Client: The target is a ribosomal subunit interface protein from Betaproteobacteria: MKIDIRSQGITVSDDLREHIERCVNFGLDWAEHDVDRIVVSLSDINGPRGGNDKRCHLRIPLSRMRDVVIEEVACDLQAAIAHAVDRAAGSLERSLSRQREFGPTPVFSAEE

My starting nanobody, numbered sequentially along its chain, is: EVQLVESGGGLVQAGGSLRLSCVASGISFISLWMAWYRQPPGNERDWVATIIGGSTFYADSVKGRFTVSRDNAKNTLYLQMNSLEPEDTATYYCWDVRRRIWGQGTLVTVSS

Consultant: All structures and binding outcomes here are computed, so experiments might tell a different story.

Client: The binder's G53, in CDR2, only grazes target F26. Is G53D predicted to compromise binding relative to the starting design?

Consultant: No, it's a predicted improvement. D53 forms a salt bridge with target R22, although binder I52 loses contact with that arginine. Placing a negative charge beside a positive one probably accounts for the gain. This mutant becomes the template, the best design so far, on which the next replacement is made.

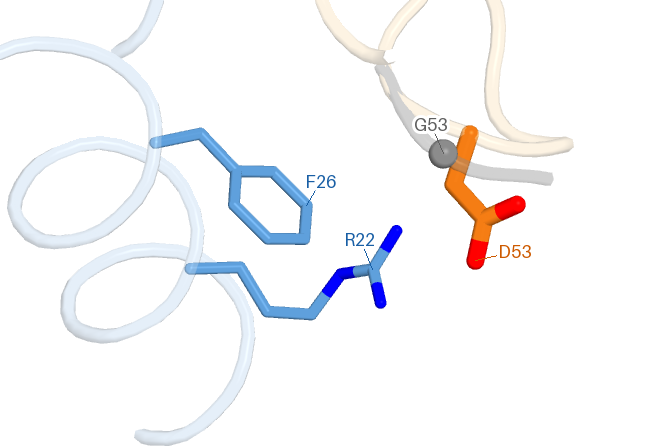
G53D beside target R22 and F26, with the old residue in gray, the new one in orange and the target's residues in blue. Only one of the repeated predictions is pictured each time, with dashes for its possible hydrogen bonds; some don't hold up in repeat predictions, and the text doesn't count them.

Client: Also in CDR2, F57 rests against target H19, Q78 and A79. Is F57S harmful or helpful?

Consultant: Very harmful, according to the predictions. The mutant has no reliable docked position. Serine is small and polar, and probably leaves this patch of helix surface uncovered.

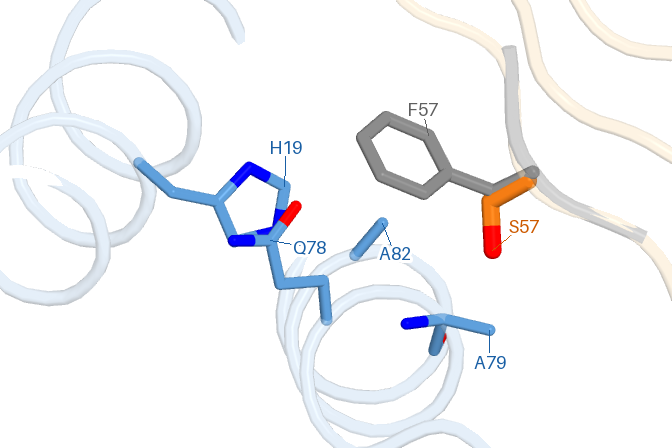
F57S laid onto the template's pose, near target H19, Q78, A79 and A82.

Client: R100, in CDR3, lies against target E93 and forms a salt bridge with it. Choose one label for R100G: beneficial, detrimental, or neutral.

Consultant: Detrimental, as modelled. G100 hardly reaches E93. Binder Y37, S55 and F57 gain contacts with target D86, R22 and A82, respectively, but these apparently cannot make up for losing a long, positive side chain. The template keeps R100.

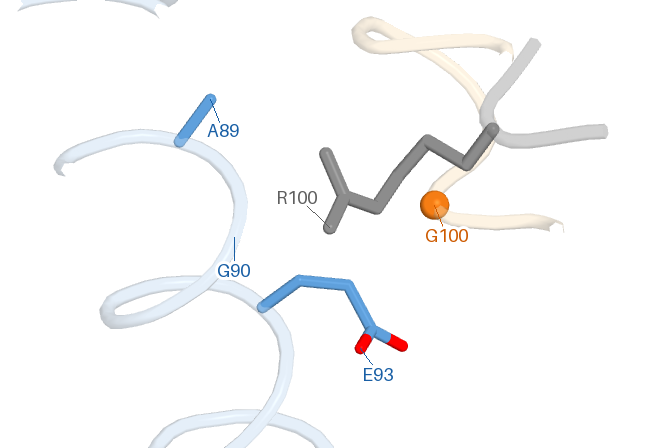
R100G with target A89, G90 and E93.

Client: I52, in CDR2, leans on target F26. For the I52T mutant, indicate the direction of any change in binding.

Consultant: Sharply downward: predicted binding deteriorates, and no dependable complex emerges. Threonine is branched like isoleucine, but it is shorter and carries a hydroxyl, which likely makes it a poor partner for the aromatic ring.

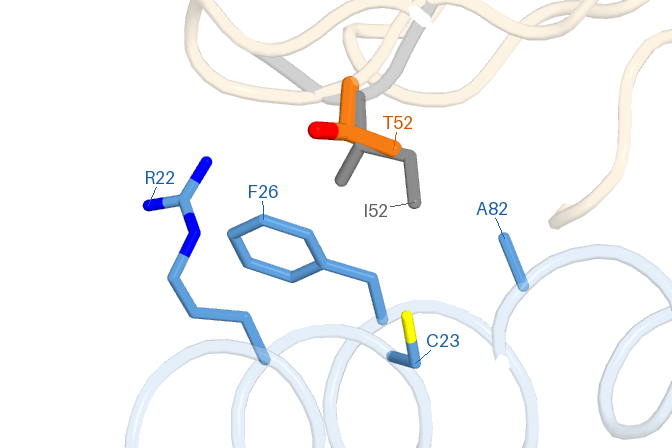
I52T superimposed on the template's pose, with target R22, C23, F26 and A82.

Client: Back to F57 and its contacts with target H19, Q78 and A79. Can you assess whether F57V makes a better or a worse binder?

Consultant: A much worse binder is predicted, with its placement left uncertain. Valine is nonpolar, so that property alone is not enough here. It may be too short to reach the target properly.

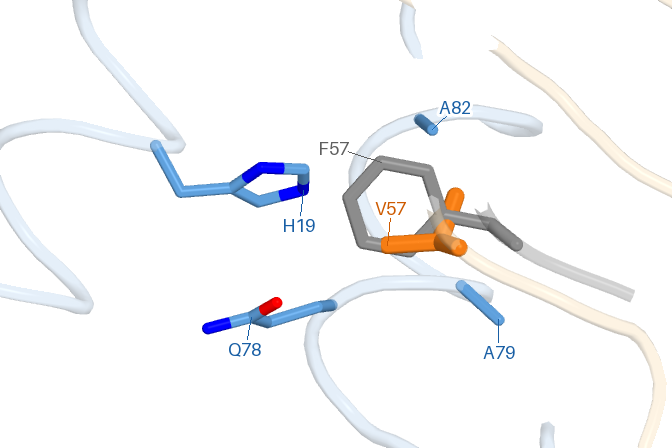
F57V near target H19, Q78, A79 and A82.

Client: W33, in CDR1, covers target C23, F26, G27, A82, V85 and D86. How does binding shift, if at all, with W33Q?

Consultant: It shifts far downward in the predictions, and the mutant finds no convincing fit. Tryptophan's broad ring spans a largely nonpolar surface between two helices. A narrow, polar glutamine probably cannot fill that space.

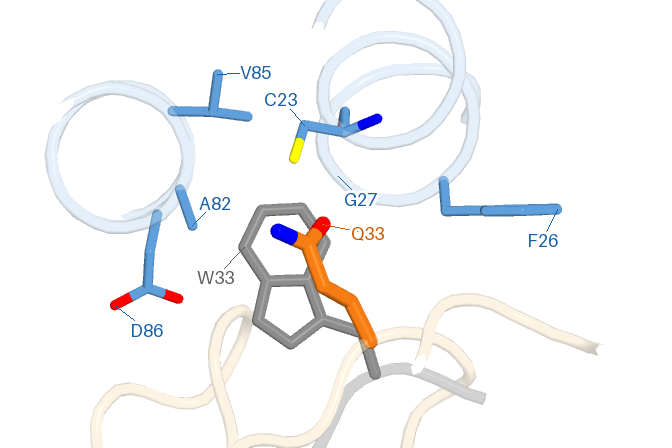
W33Q among target C23, F26, G27, A82, V85 and D86.

Client: Its neighbor in the binder, L32, touches target F26. Does L32G compromise binding relative to the template?

Consultant: No, predicted binding roughly matches it. G32 makes no lasting contact with the target. Binder I52 regains contact with target R22, while binder K63 loses a salt bridge to target D76. The leucine seems dispensable, but removing it brings no advantage, so the template stays.

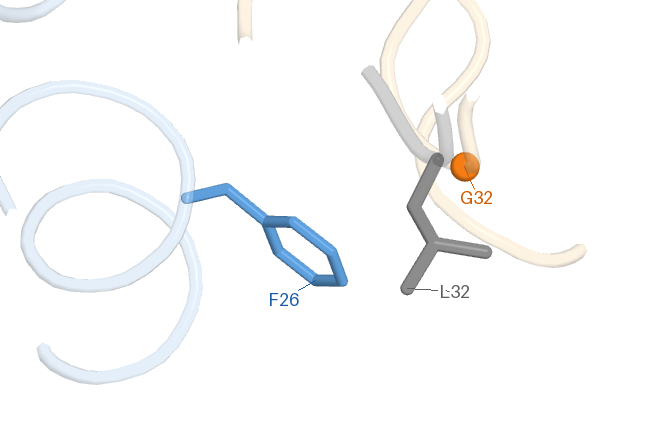
L32G beside target F26.

Client: Is F57N harmful or helpful, given that the phenylalanine sits against target H19, Q78 and A79?

Consultant: Strongly harmful, the predictions suggest, with no trustworthy binding arrangement. Asparagine's amide needs hydrogen-bond partners, and the methyl group of A79 cannot serve as one, which may make burial costly.

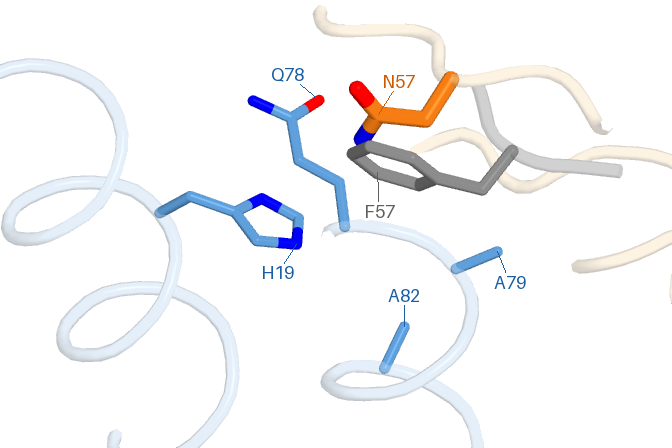
F57N with target H19, Q78, A79 and A82.

Client: The template's D53 has its salt bridge to target R22. Which label fits D53K: beneficial, detrimental, or neutral?

Consultant: Detrimental, by a large predicted margin, and the docking becomes uncertain. Lysine puts a positive charge near the arginine, plausibly turning attraction into repulsion. That fits aspartate doing better than glycine here.

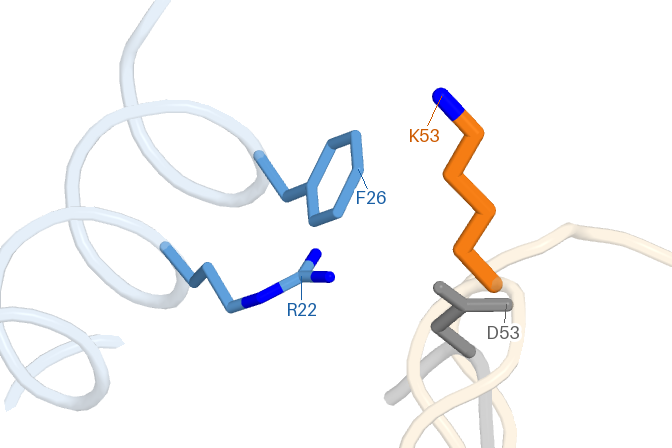
D53K next to target R22 and F26.

Client: F57Q swaps the ring contacting target H19, Q78 and A79 for glutamine. In which direction does binding change, if any?

Consultant: Steeply downward, as computed, and no well-defined complex forms. Glutamine reaches farther than asparagine, but extra length apparently does not compensate for a polar tip.

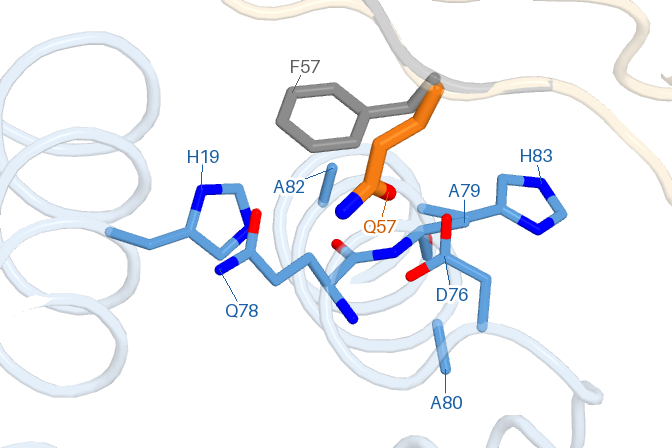
F57Q placed on the template's pose, with target residues including H19, Q78, A79 and A82.

Client: F57Y adds a hydroxyl to that same ring beside target H19, Q78 and A79. Is the result a better or a worse binder?

Consultant: A far worse binder in the predictions, with no credible docking. The hydroxyl may crowd the site or end up buried without a partner. Either way, being aromatic is not sufficient.

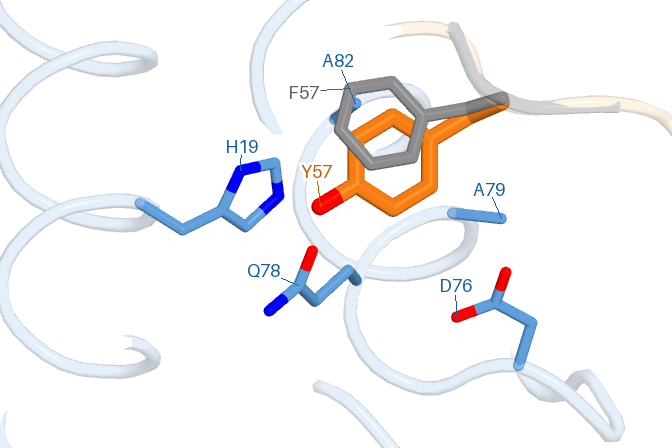
F57Y overlaid on the template's pose, near target H19, D76, Q78, A79 and A82.

Client: Can you tell me how binding shifts with W33N, replacing the tryptophan that lies across target C23, F26, G27, A82, V85 and D86?

Consultant: Predicted binding drops a long way, and the mutant cannot be placed reliably. Both amides tried here fare badly, which suggests that this surface needs broad, nonpolar coverage.

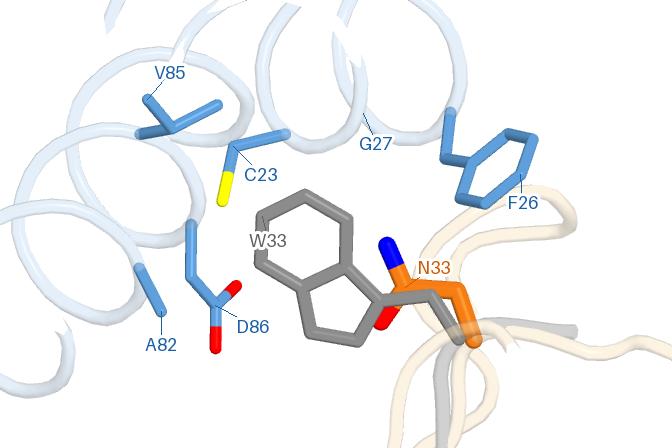
W33N laid onto the template's pose, amid target C23, F26, G27, A82, V85 and D86.

Client: Does I52Q compromise binding, where the template's isoleucine meets target F26?

Consultant: Yes, it is predicted to compromise it severely, leaving no clear binding mode. Threonine is shorter than isoleucine and glutamine is longer, but both add polarity, so the likely common problem is the loss of hydrophobic contact with F26.

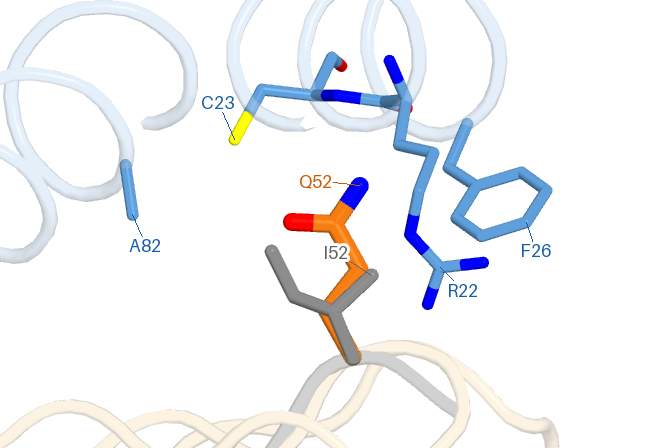
I52Q superimposed on the template's pose, with target R22, C23, F26 and A82.

Client: S28, in CDR1, has no consistent contact with the target. Is S28T harmful or helpful?

Consultant: Neither, going by the predictions. T28 also stays clear of the target, so the added methyl group presumably has little to act on. The template keeps its serine.

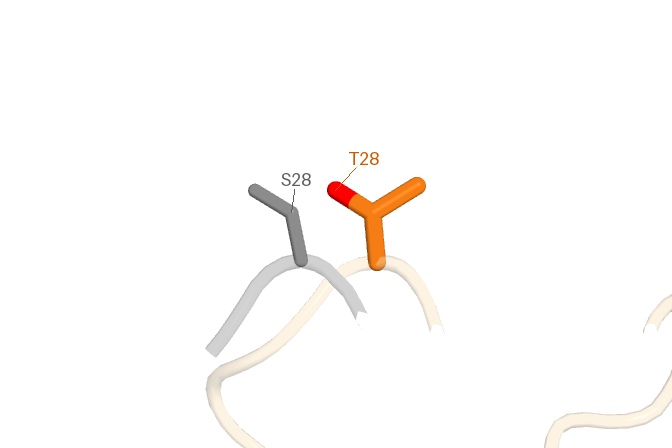
S28T, with no target residue close enough to be drawn.

Client: F57I puts isoleucine where the ring meets target H19, Q78 and A79. Beneficial, detrimental, or neutral?

Consultant: Beneficial, and the predicted gain is large. I57 keeps the contacts with Q78 and A79 but gives up H19. Binder S55 gains a hydrogen bond to target R22. Binder R100 gains both a salt bridge to target D86 and a hydrogen bond to its backbone, while binder Y37 loses its hydrogen bond to D86.

Isoleucine may have just the size and nonpolar shape to let the whole binder seat better. It differs from valine by only one carbon, though, and the contacts do not fully explain so wide a gap. This mutant, carrying G53D+F57I, becomes the template.

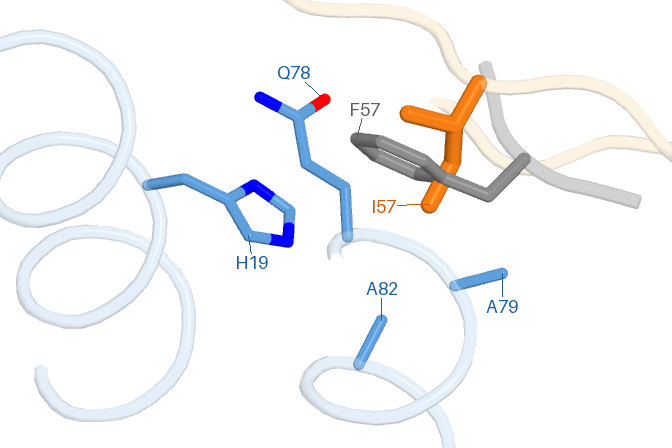
F57I beside target H19, Q78, A79 and A82.

Client: R100 now holds target D86 through both side chain and backbone, and lies along target A89 and G90. Which way does binding move, if at all, with R100N?

Consultant: Far downward in the model, with no dependable placement. Asparagine lacks arginine's charge and reach, as glycine did, so both results point to a need for a long, positive side chain by this acidic stretch of the target.

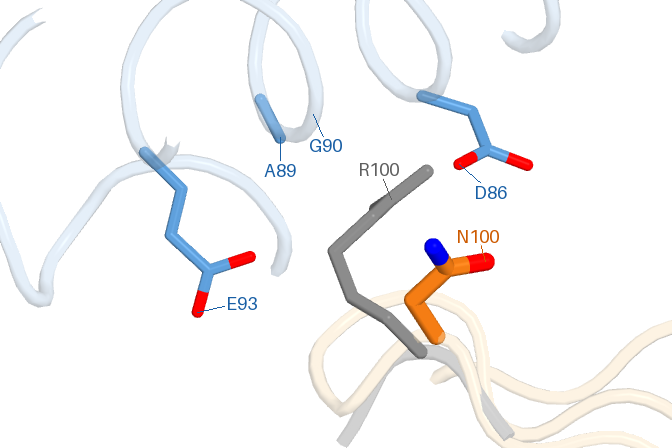
R100N overlaid on the template's pose, with target D86, A89, G90 and E93.

Client: G54, in CDR2, makes no persistent target contact. Does G54S give a better or a worse binder?

Consultant: Neither; predicted binding stays comparable. S54 makes no regular contact either, so there seems to be room for a small side chain but little for it to do. The template is unchanged.

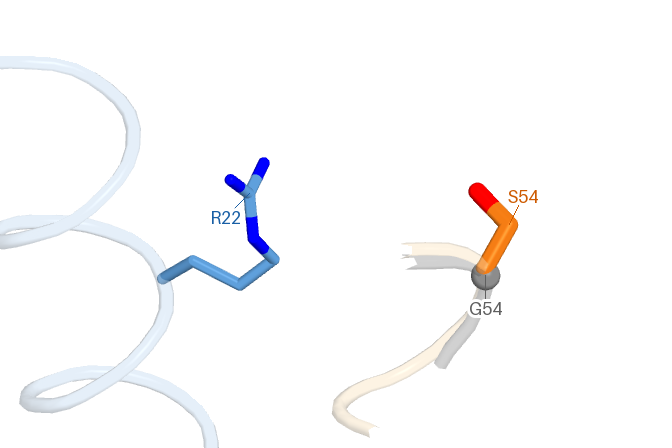
G54S near target R22.

Client: V97, in CDR3, sits against target D86. How does V97K shift binding, if at all?

Consultant: It shifts strongly downward in the predictions, and the complex is no longer well defined. Lysine could in principle pair with an aspartate, but binder W95 and R100 already engage D86. A long, charged side chain may crowd them where compact valine fits.

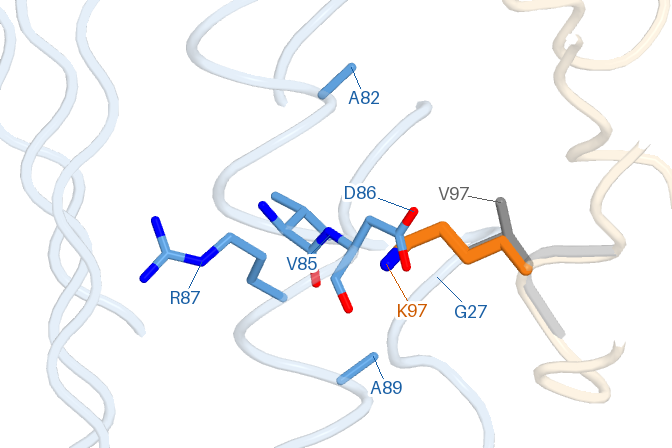
V97K placed on the template's pose, with target residues including V85, D86, R87 and A89.

Client: L32 still contacts target F26. Does L32P compromise binding relative to the template?

Consultant: No, it's a predicted improvement, and the replacement is kept. P32 maintains the contact with F26, so the contacts alone don't explain the gain. Proline may stiffen CDR1 next to binder W33 while still offering a nonpolar surface, something flexible glycine could not do.

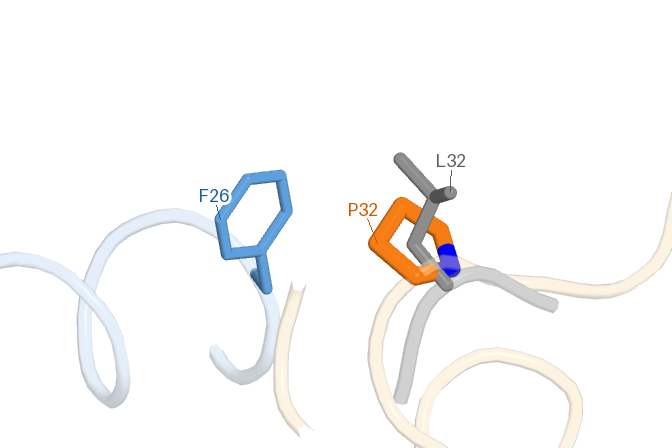
L32P against target F26.

Client: Which design comes out best overall?

Consultant: The one carrying L32P+G53D+F57I, which has a confidently modelled interface and is predicted to bind far better than the starting nanobody: EVQLVESGGGLVQAGGSLRLSCVASGISFISPWMAWYRQPPGNERDWVATIIDGSTIYADSVKGRFTVSRDNAKNTLYLQMNSLEPEDTATYYCWDVRRRIWGQGTLVTVSS

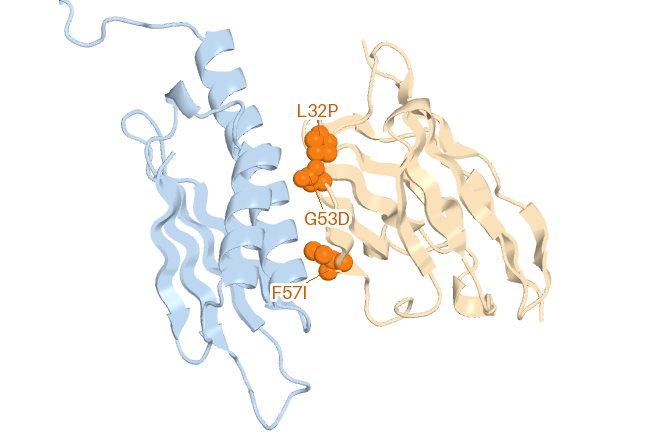
The whole final complex, with the target in pale blue, the binder in pale orange and the side chains that differ from the start as orange spheres.

Client: So what does this target want from a binder?

Consultant: The predictions favor a closely fitted nonpolar center on its helices. Binder W33 covers the surface from target C23 and F26 across to A82 and V85, while binder P32 and I52 also contact F26. Framework W47 rests on target A79 and H83. Binder position 57, facing target Q78 and A79, is very selective: isoleucine does best, phenylalanine is workable, and even valine and tyrosine fare badly.

Around that center, they favor complementary polar groups. Target D86 takes a hydrogen bond from binder W95 and a salt bridge from binder R100, with compact V97 alongside. Binder R98 pairs with target D29 and touches W30 in the same loop, though neither W95 nor R98 is tested by replacement. Near target R22, the binder does best with aspartate at 53, and its S55 supplies a hydrogen bond. In the final model D53 contacts target F26 and no longer shows the salt bridge, so its benefit may not depend on a fixed pairing.

Small replacements at binder positions 28 and 54 make little predicted difference. The changes to avoid are polar side chains at 33, 52 or 57, lysine at 53 or 97, and trading R100 for something short and uncharged.